The binder covers a patch on a YppF family protein from Bacillaceae, formed mainly by two helical stretches, one near each end of the target's chain. The patch mixes aromatic and aliphatic side chains with polar and charged ones.

Target sequence: MLIEDFIFQFILMKKRRPLHTNELLRYLQACYTQGDVTKSDYKKLFIELQKRKVEEQVPFMRDCKFFTSIQSL

The starting design is an 85-residue minibinder: HNLDEPYSDAELKAIANRIFDGYEKPFVAQVRRQQPEVSAAEARRNLAGGRGRFLRILQNARKNRALQDELIPNVEEKFANYVAQ

A model of the two together, with the target as the first chain:
């Protein structure tokens, strides 16, 4: 599961963009607890999100142009 | 009860294609109205990228029919809101 797909899933489910990386980390934990993501995907996404948090990156990086065209927030 | 059966890969593809094909014309029209520099061909490529991402999200949720049944109307709502601007 790509991180951009996970971010898109967050936006569809929450009907807004995540404000910061900690929101995505909390959502990831909830998805794992509910069985919505595999253990393998959880580990990969957790590492990627922790890397972005350490680098102080905004989580909305390279969205597909469809996503930027859709009014969502 | 059919609502408890998991979607097959063929059913997920059909759902994604139905939604994205159904909104293609109004989506392209709205992109060109808001961004007249974007060609119709580019707008269709952007739509195809979104379809692939949505299909992957549904496939990743294959064990959770309730999640899939929430994601499907939510993407339709996003389309409806966008094309109605």
């Amino acid at each position: 599961m790509l991180i951009e797909d996970f971010i898109f899933q967050f936006i569809l489910m929450k009907k807004r963009r995540p404000l910061h990386t900690n929101e995505l980390l909390r959502y990831l934990q909830a998805c794992y607890t509910q069985g919505d993501v595999t253990k393998s995907d959880y580990k990969k996404l957790f590492i990627e999100l922790q890397k972005r948090k350490v680098e102080e990156q905004v989580p909305f990086m390279r969205d597909c142009k469809f996503f930027t065209s859709i009014q969502s927030l | 009860h059919n609502l408890d059966e998991p979607y097959s890969d063929a059913e997920l593809k059909a759902i994604a294609n139905r939604i994205f094909d159904g909104y293609e014309k109004p989506f392209v029209a709205q992109v060109r109205r808001q961004q007249p520099e974007v060609s119709a061909a580019e707008a269709r490529r952007n739509l195809a990228g979104g379809r692939g991402r949505f299909l992957r999200i549904l496939q990743n949720a294959r064990k959770n029919r309730a999640l899939q049944d929430e994601l499907i109307p939510n993407v339709e709502e996003k389309f409806a809101n966008y094309v109605a601007q």

All structures here are computed, and the outcomes come from scoring their interfaces rather than from experiments. Each candidate is built on, and compared with, the best design so far, called the template. Positions refer to the binder, while residues named by letter and number are the target's unless marked otherwise.

What does E to Q at position 77 do, where the glutamate in helix 3 forms a salt bridge with the target's K15?

Prediction: The modelled interaction gets weaker, and the candidate cannot be placed reliably on the target. Glutamine has a similar shape but no charge, so the attraction to K15 probably matters.

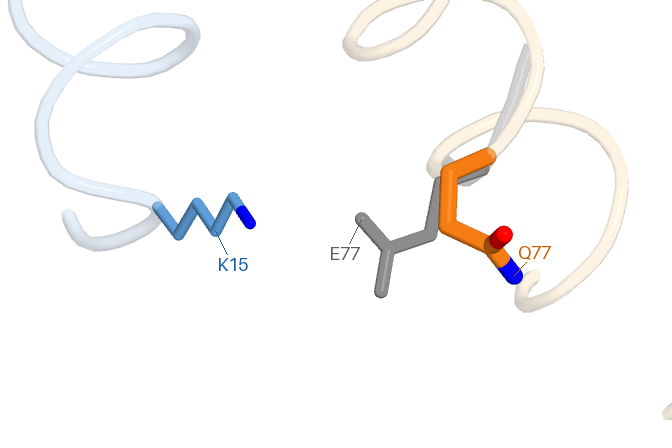
E to Q at position 77 beside K15, with the old side chain gray, the new one orange and the target's residue blue. Dashes in these pictures mark polar contacts in a single prediction; the discussion ignores those that don't recur across predictions.

What about K to F at position 78, where the lysine in helix 3 rests against I70?

Prediction: This is expected to boost binding greatly, and the candidate becomes the template. The ring keeps I70 and adds F8, I11, L12, F66 and L73. It seems to fill a hydrophobic hollow between the two target helices, a poor setting for a charge.

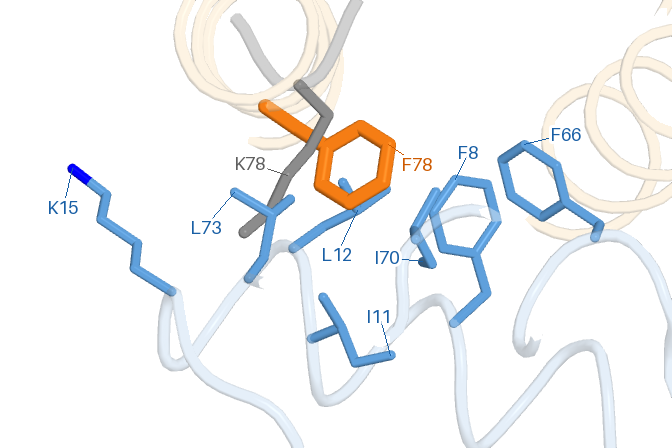
K to F at position 78, among the target's F8, I11, L12, F66, I70 and L73.

What follows from N to D at position 46, R to H at 56, F to I at 78 and Y to R at 82? In helix 2, the asparagine meets K65 and S69, and the arginine pairs with D5. In helix 3, the phenylalanine occupies the hollow and the tyrosine contacts S69, I70 and L73.

Prediction: The set is expected to impair binding. Isoleucine reaches only L12 and I70, aspartate makes scant contact, histidine hydrogen-bonds to D5, and the new arginine holds only S69. Reduced packing is a plausible cause, though no single replacement can be blamed.

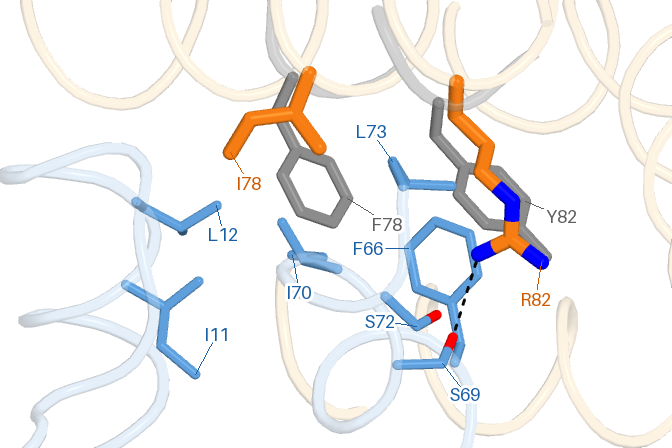
F to I at position 78 and Y to R at 82, near the target's L12, S69, I70 and L73.

How does N to V at position 46 fare, given that the asparagine lies against K65 and hydrogen-bonds to S69?

Prediction: Binding is computed to diminish. Valine merely grazes L73, and its side chain cannot form hydrogen bonds, which may explain the loss.

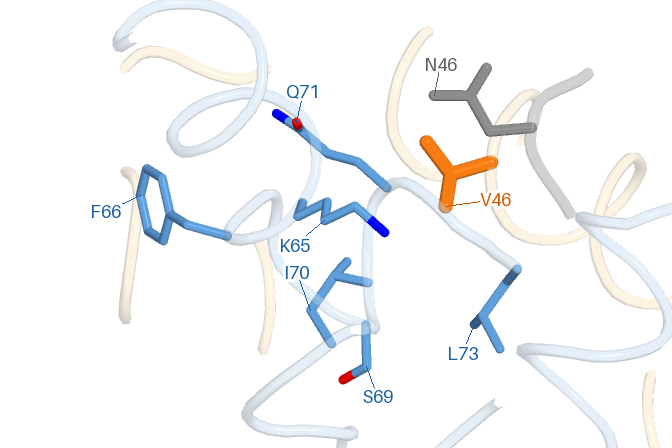
N to V at position 46, with the target's K65, S69 and L73.

The binder's F54, in helix 2, leans on L12. What happens with F to N at position 54?

Prediction: The modelled interaction gets much weaker. Asparagine hardly reaches F8 and L12, and is probably too small and polar for these greasy neighbours.

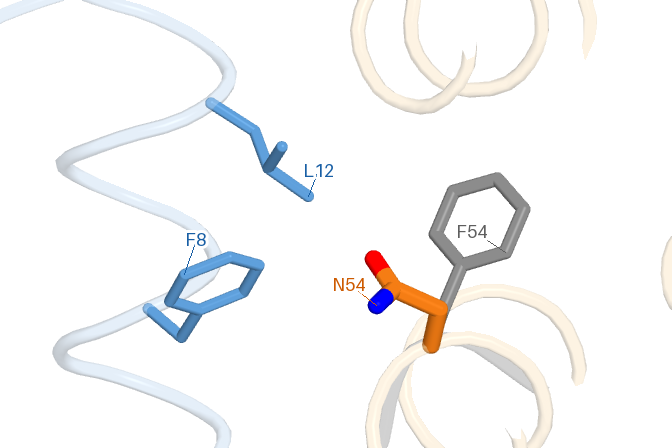
F to N at position 54, beside the target's F8 and L12.

What if R to Y at position 56 joins F to Y at 78, F to G at 79 and Q to E at 85? The old residues engage D5, the hollow, F66 and S72, respectively.

Prediction: The combination is expected to be very harmful. The binder shifts, and positions 79 and 85 lose steady contact. The tyrosine at 56 meets M1 and D5, while that at 78 touches I11, L12 and F67. Removing one ring and adding a hydroxyl to its neighbour may disrupt the nonpolar centre.

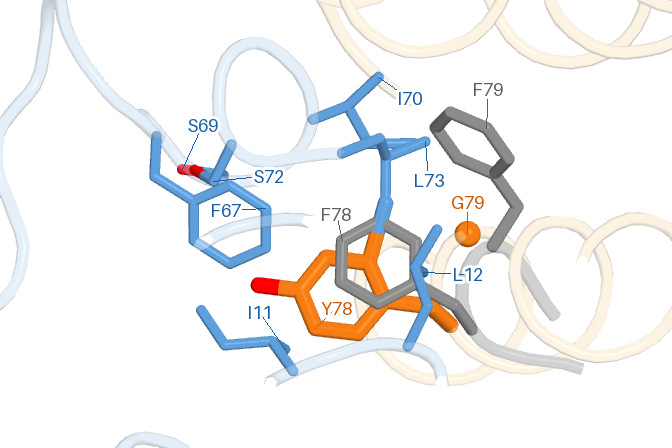
F to Y at position 78 and F to G at 79, with the target's I11, L12, F67 and I70.

What comes of R to H at position 53, where the helix 2 arginine lies along E4 and forms a salt bridge with D5?

Prediction: The modelled interaction gets stronger, making this the template. Histidine retains E4, hydrogen-bonds to D5 and adds F66. A compact ring apparently suits this boundary between acidic and aromatic residues better than a long, charged chain.

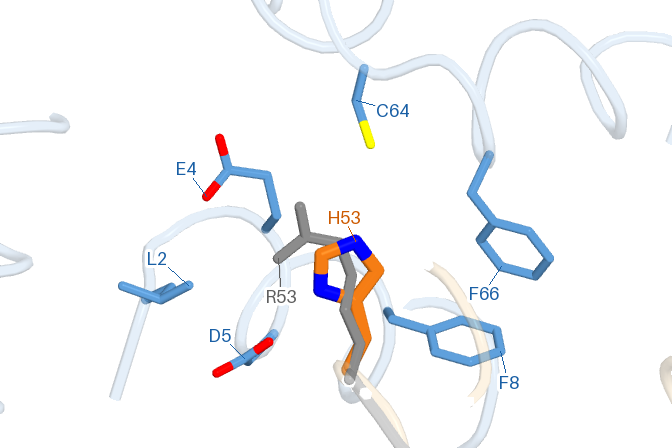
R to H at position 53, with the target's E4, D5, F8 and F66.

Does G to T at position 49 matter, where the helix 2 glycine has no lasting contact with the target?

Prediction: It is expected to be harmless but no help, so the template stands. Threonine reaches F66, though that contact seems to add little.

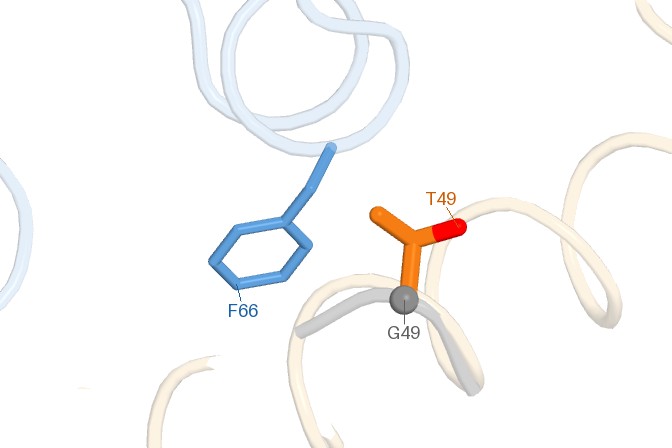
G to T at position 49, beside the target's F66.

What if G to T at position 49 comes with Q to E at 34, H to M at 53 and Y to F at 82? The helix 1 glutamine hydrogen-bonds to S72, and the histidine meets E4, D5 and F66. The tyrosine covers I70 and L73 while bonding to the backbone of S69.

Prediction: The set is expected to strengthen binding, and all four enter the template. Methionine nestles among E4, F8, C64, F66 and F67, threonine touches F66, glutamate keeps S72, and phenylalanine keeps I70 and L73. Methionine's wider nonpolar reach could explain the gain, but its share is not isolated.

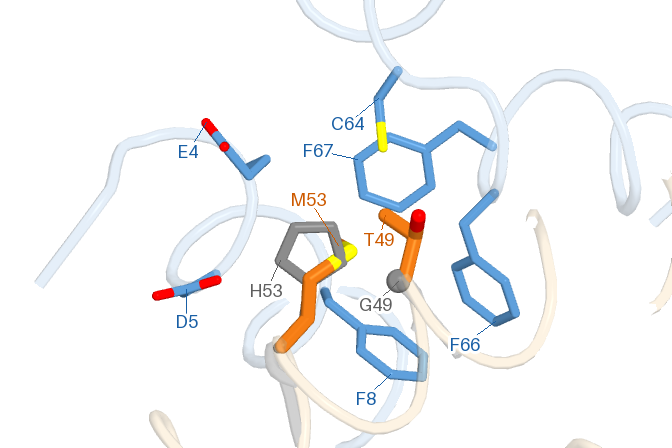
H to M at position 53 and G to T at 49, with the target's E4, F8, C64, F66 and F67.

How does F to W at position 78 play out, where phenylalanine spans both target helices?

Prediction: The replacement is computed to weaken binding. Tryptophan keeps L12, F66, I70 and L73 but misses F8 and I11, and the binder's F79 loses F66. The larger ring probably fits the hollow less well.

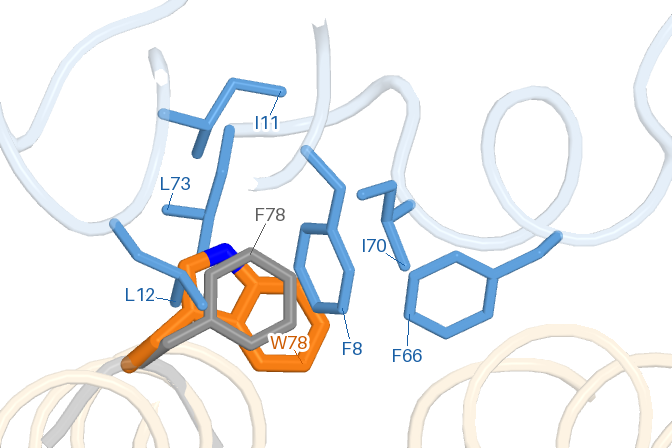
F to W at position 78, among the target's F8, I11, L12, F66, I70 and L73.

What about V to Q at position 31, where the helix 1 valine just brushes S69?

Prediction: Modelled binding holds level, and valine stays. Glutamine settles against S69 while the binder's N46 loses its hydrogen bond there, perhaps an even trade.

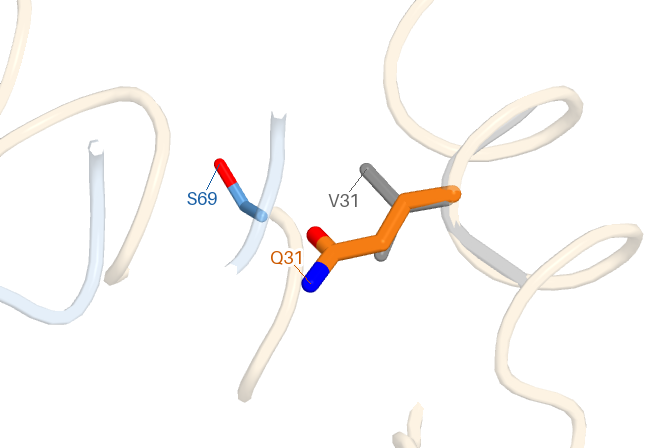
V to Q at position 31, beside the target's S69.

What results from R to N at position 56, L to F at 67, N to K at 74 and F to M at 78? Arginine pairs with D5, leucine touches M13 and D36, asparagine bonds to the backbone of L12, and phenylalanine fills the hollow.

Prediction: Together they are expected to impair binding severely. No dependable arrangement emerges, so new contacts cannot explain the result. Losing the ring at 78 may contribute.

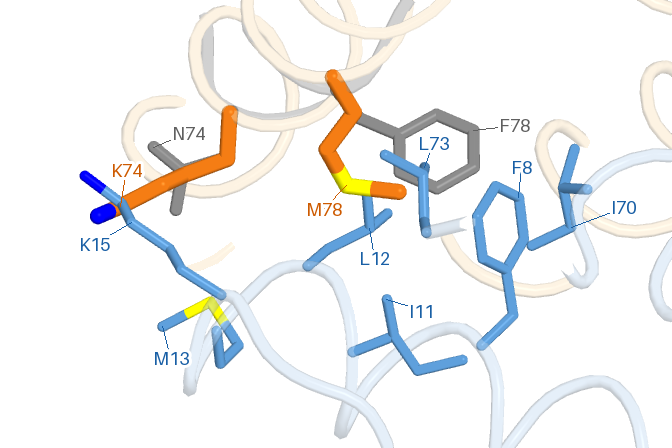
F to M at position 78 and N to K at 74, overlaid on the template's pose near the target's F8, L12, M13 and I70.

What does L to M at position 67 change, where the helix 3 leucine sits against M13 and D36?

Prediction: The modelled interaction is about the same, and leucine is kept. Methionine has the same partners, suggesting that either nonpolar chain serves.

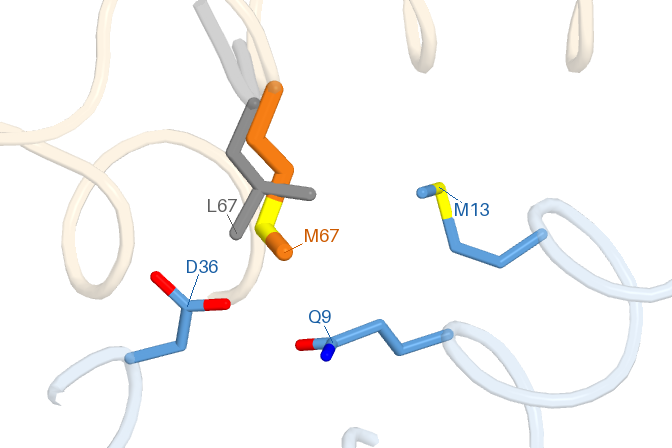
L to M at position 67, with the target's Q9, M13 and D36.

And E to I at position 70, where the glutamate, a turn further along, also touches M13?

Prediction: This is computed to be harmless, with no gain to carry forward. Isoleucine meets M13 too, so the contact apparently needs no charge.

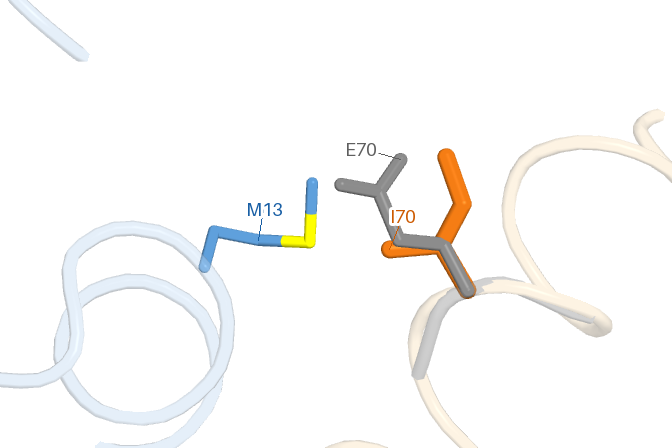
E to I at position 70, beside the target's M13.

How do N to A at position 46, L to S at 47, N to V at 60 and F to V at 79 act together? The first asparagine contacts K65 and S69, and the second M1. The leucine skims F66, and the phenylalanine presses against it.

Prediction: Binding is expected to diminish sharply, and the binder's placement is uncertain. Trimming several side chains around K65 and F66 may be responsible, but their effects cannot be separated.

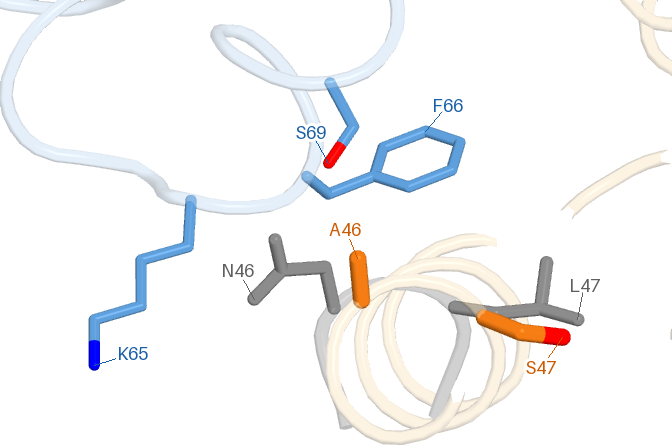
N to A at position 46 and L to S at 47, overlaid on the template's pose near the target's K65, F66 and S69.

What is the effect of F to R at position 79, where the helix 3 ring rests on F66?

Prediction: The modelled interaction gets far weaker. Arginine finds no stable partner on the target, and the binder's F27 loses I70. The phenylalanine may both cover F66 and support nearby binder side chains.

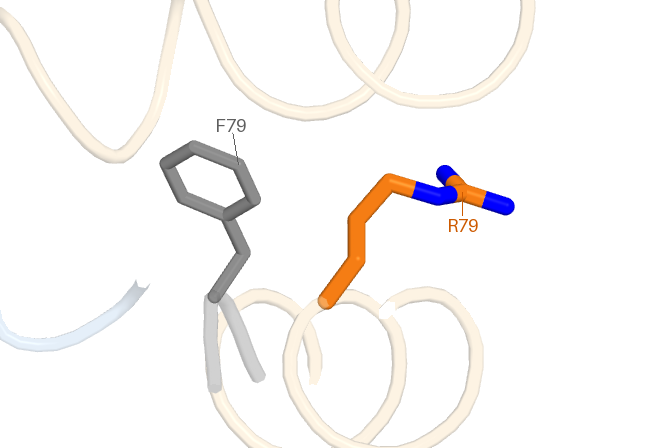
F to R at position 79, with the old binder overlaid on the new pose and no target residue near enough to draw.

What happens with F to K at position 54, replacing the ring that contacts L12?

Prediction: This is expected to be very harmful. The binder moves, with lysine touching F8 and bonding to the backbone of S72 and L73, while the binder's F27 leaves F66 and I70. As with asparagine, a polar side chain seems unable to stand in for the ring.

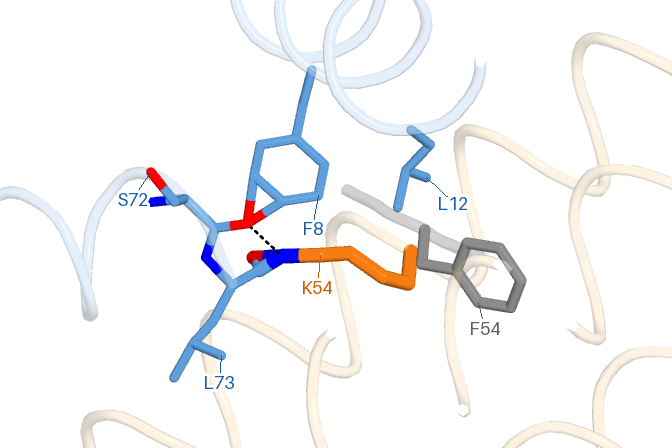
F to K at position 54, with the target's F8, L12, S72 and L73.

The best design overall differs from the start in the binder residues E34, T49, M53, F78 and F82, and is predicted to bind far more strongly: HNLDEPYSDAELKAIANRIFDGYEKPFVAQVRREQPEVSAAEARRNLATGRGMFLRILQNARKNRALQDELIPNVEEFFANFVAQ

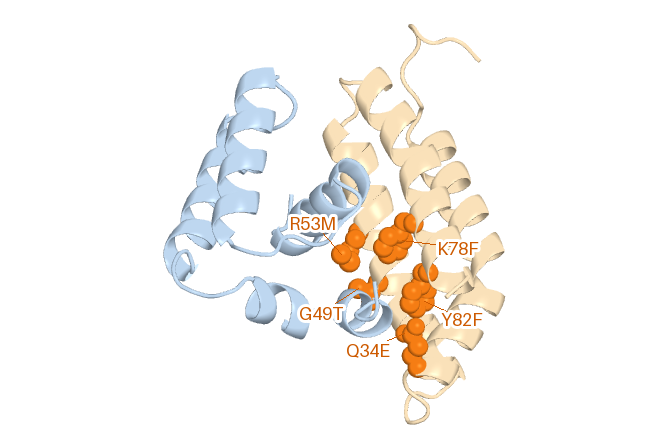
The final complex, with the target pale blue, the binder pale orange and side chains that differ from the start as orange spheres.

The predictions favor a hydrophobic centre built on phenylalanines: position 78 between the target helices, 54 against L12 and 79 against F66. At 53, histidine is preferred to arginine, and methionine belongs to the best combination. Around this centre, they favor glutamate at 77 to pair with K15 and asparagine at 46 to bond with S69. Positions 31, 49, 67 and 70 tolerate the replacements tried. The choices to avoid are lysine or the bulkier tryptophan at 78, polar or charged side chains at 54 and 79, and removing the charge at 77 or the polar group at 46.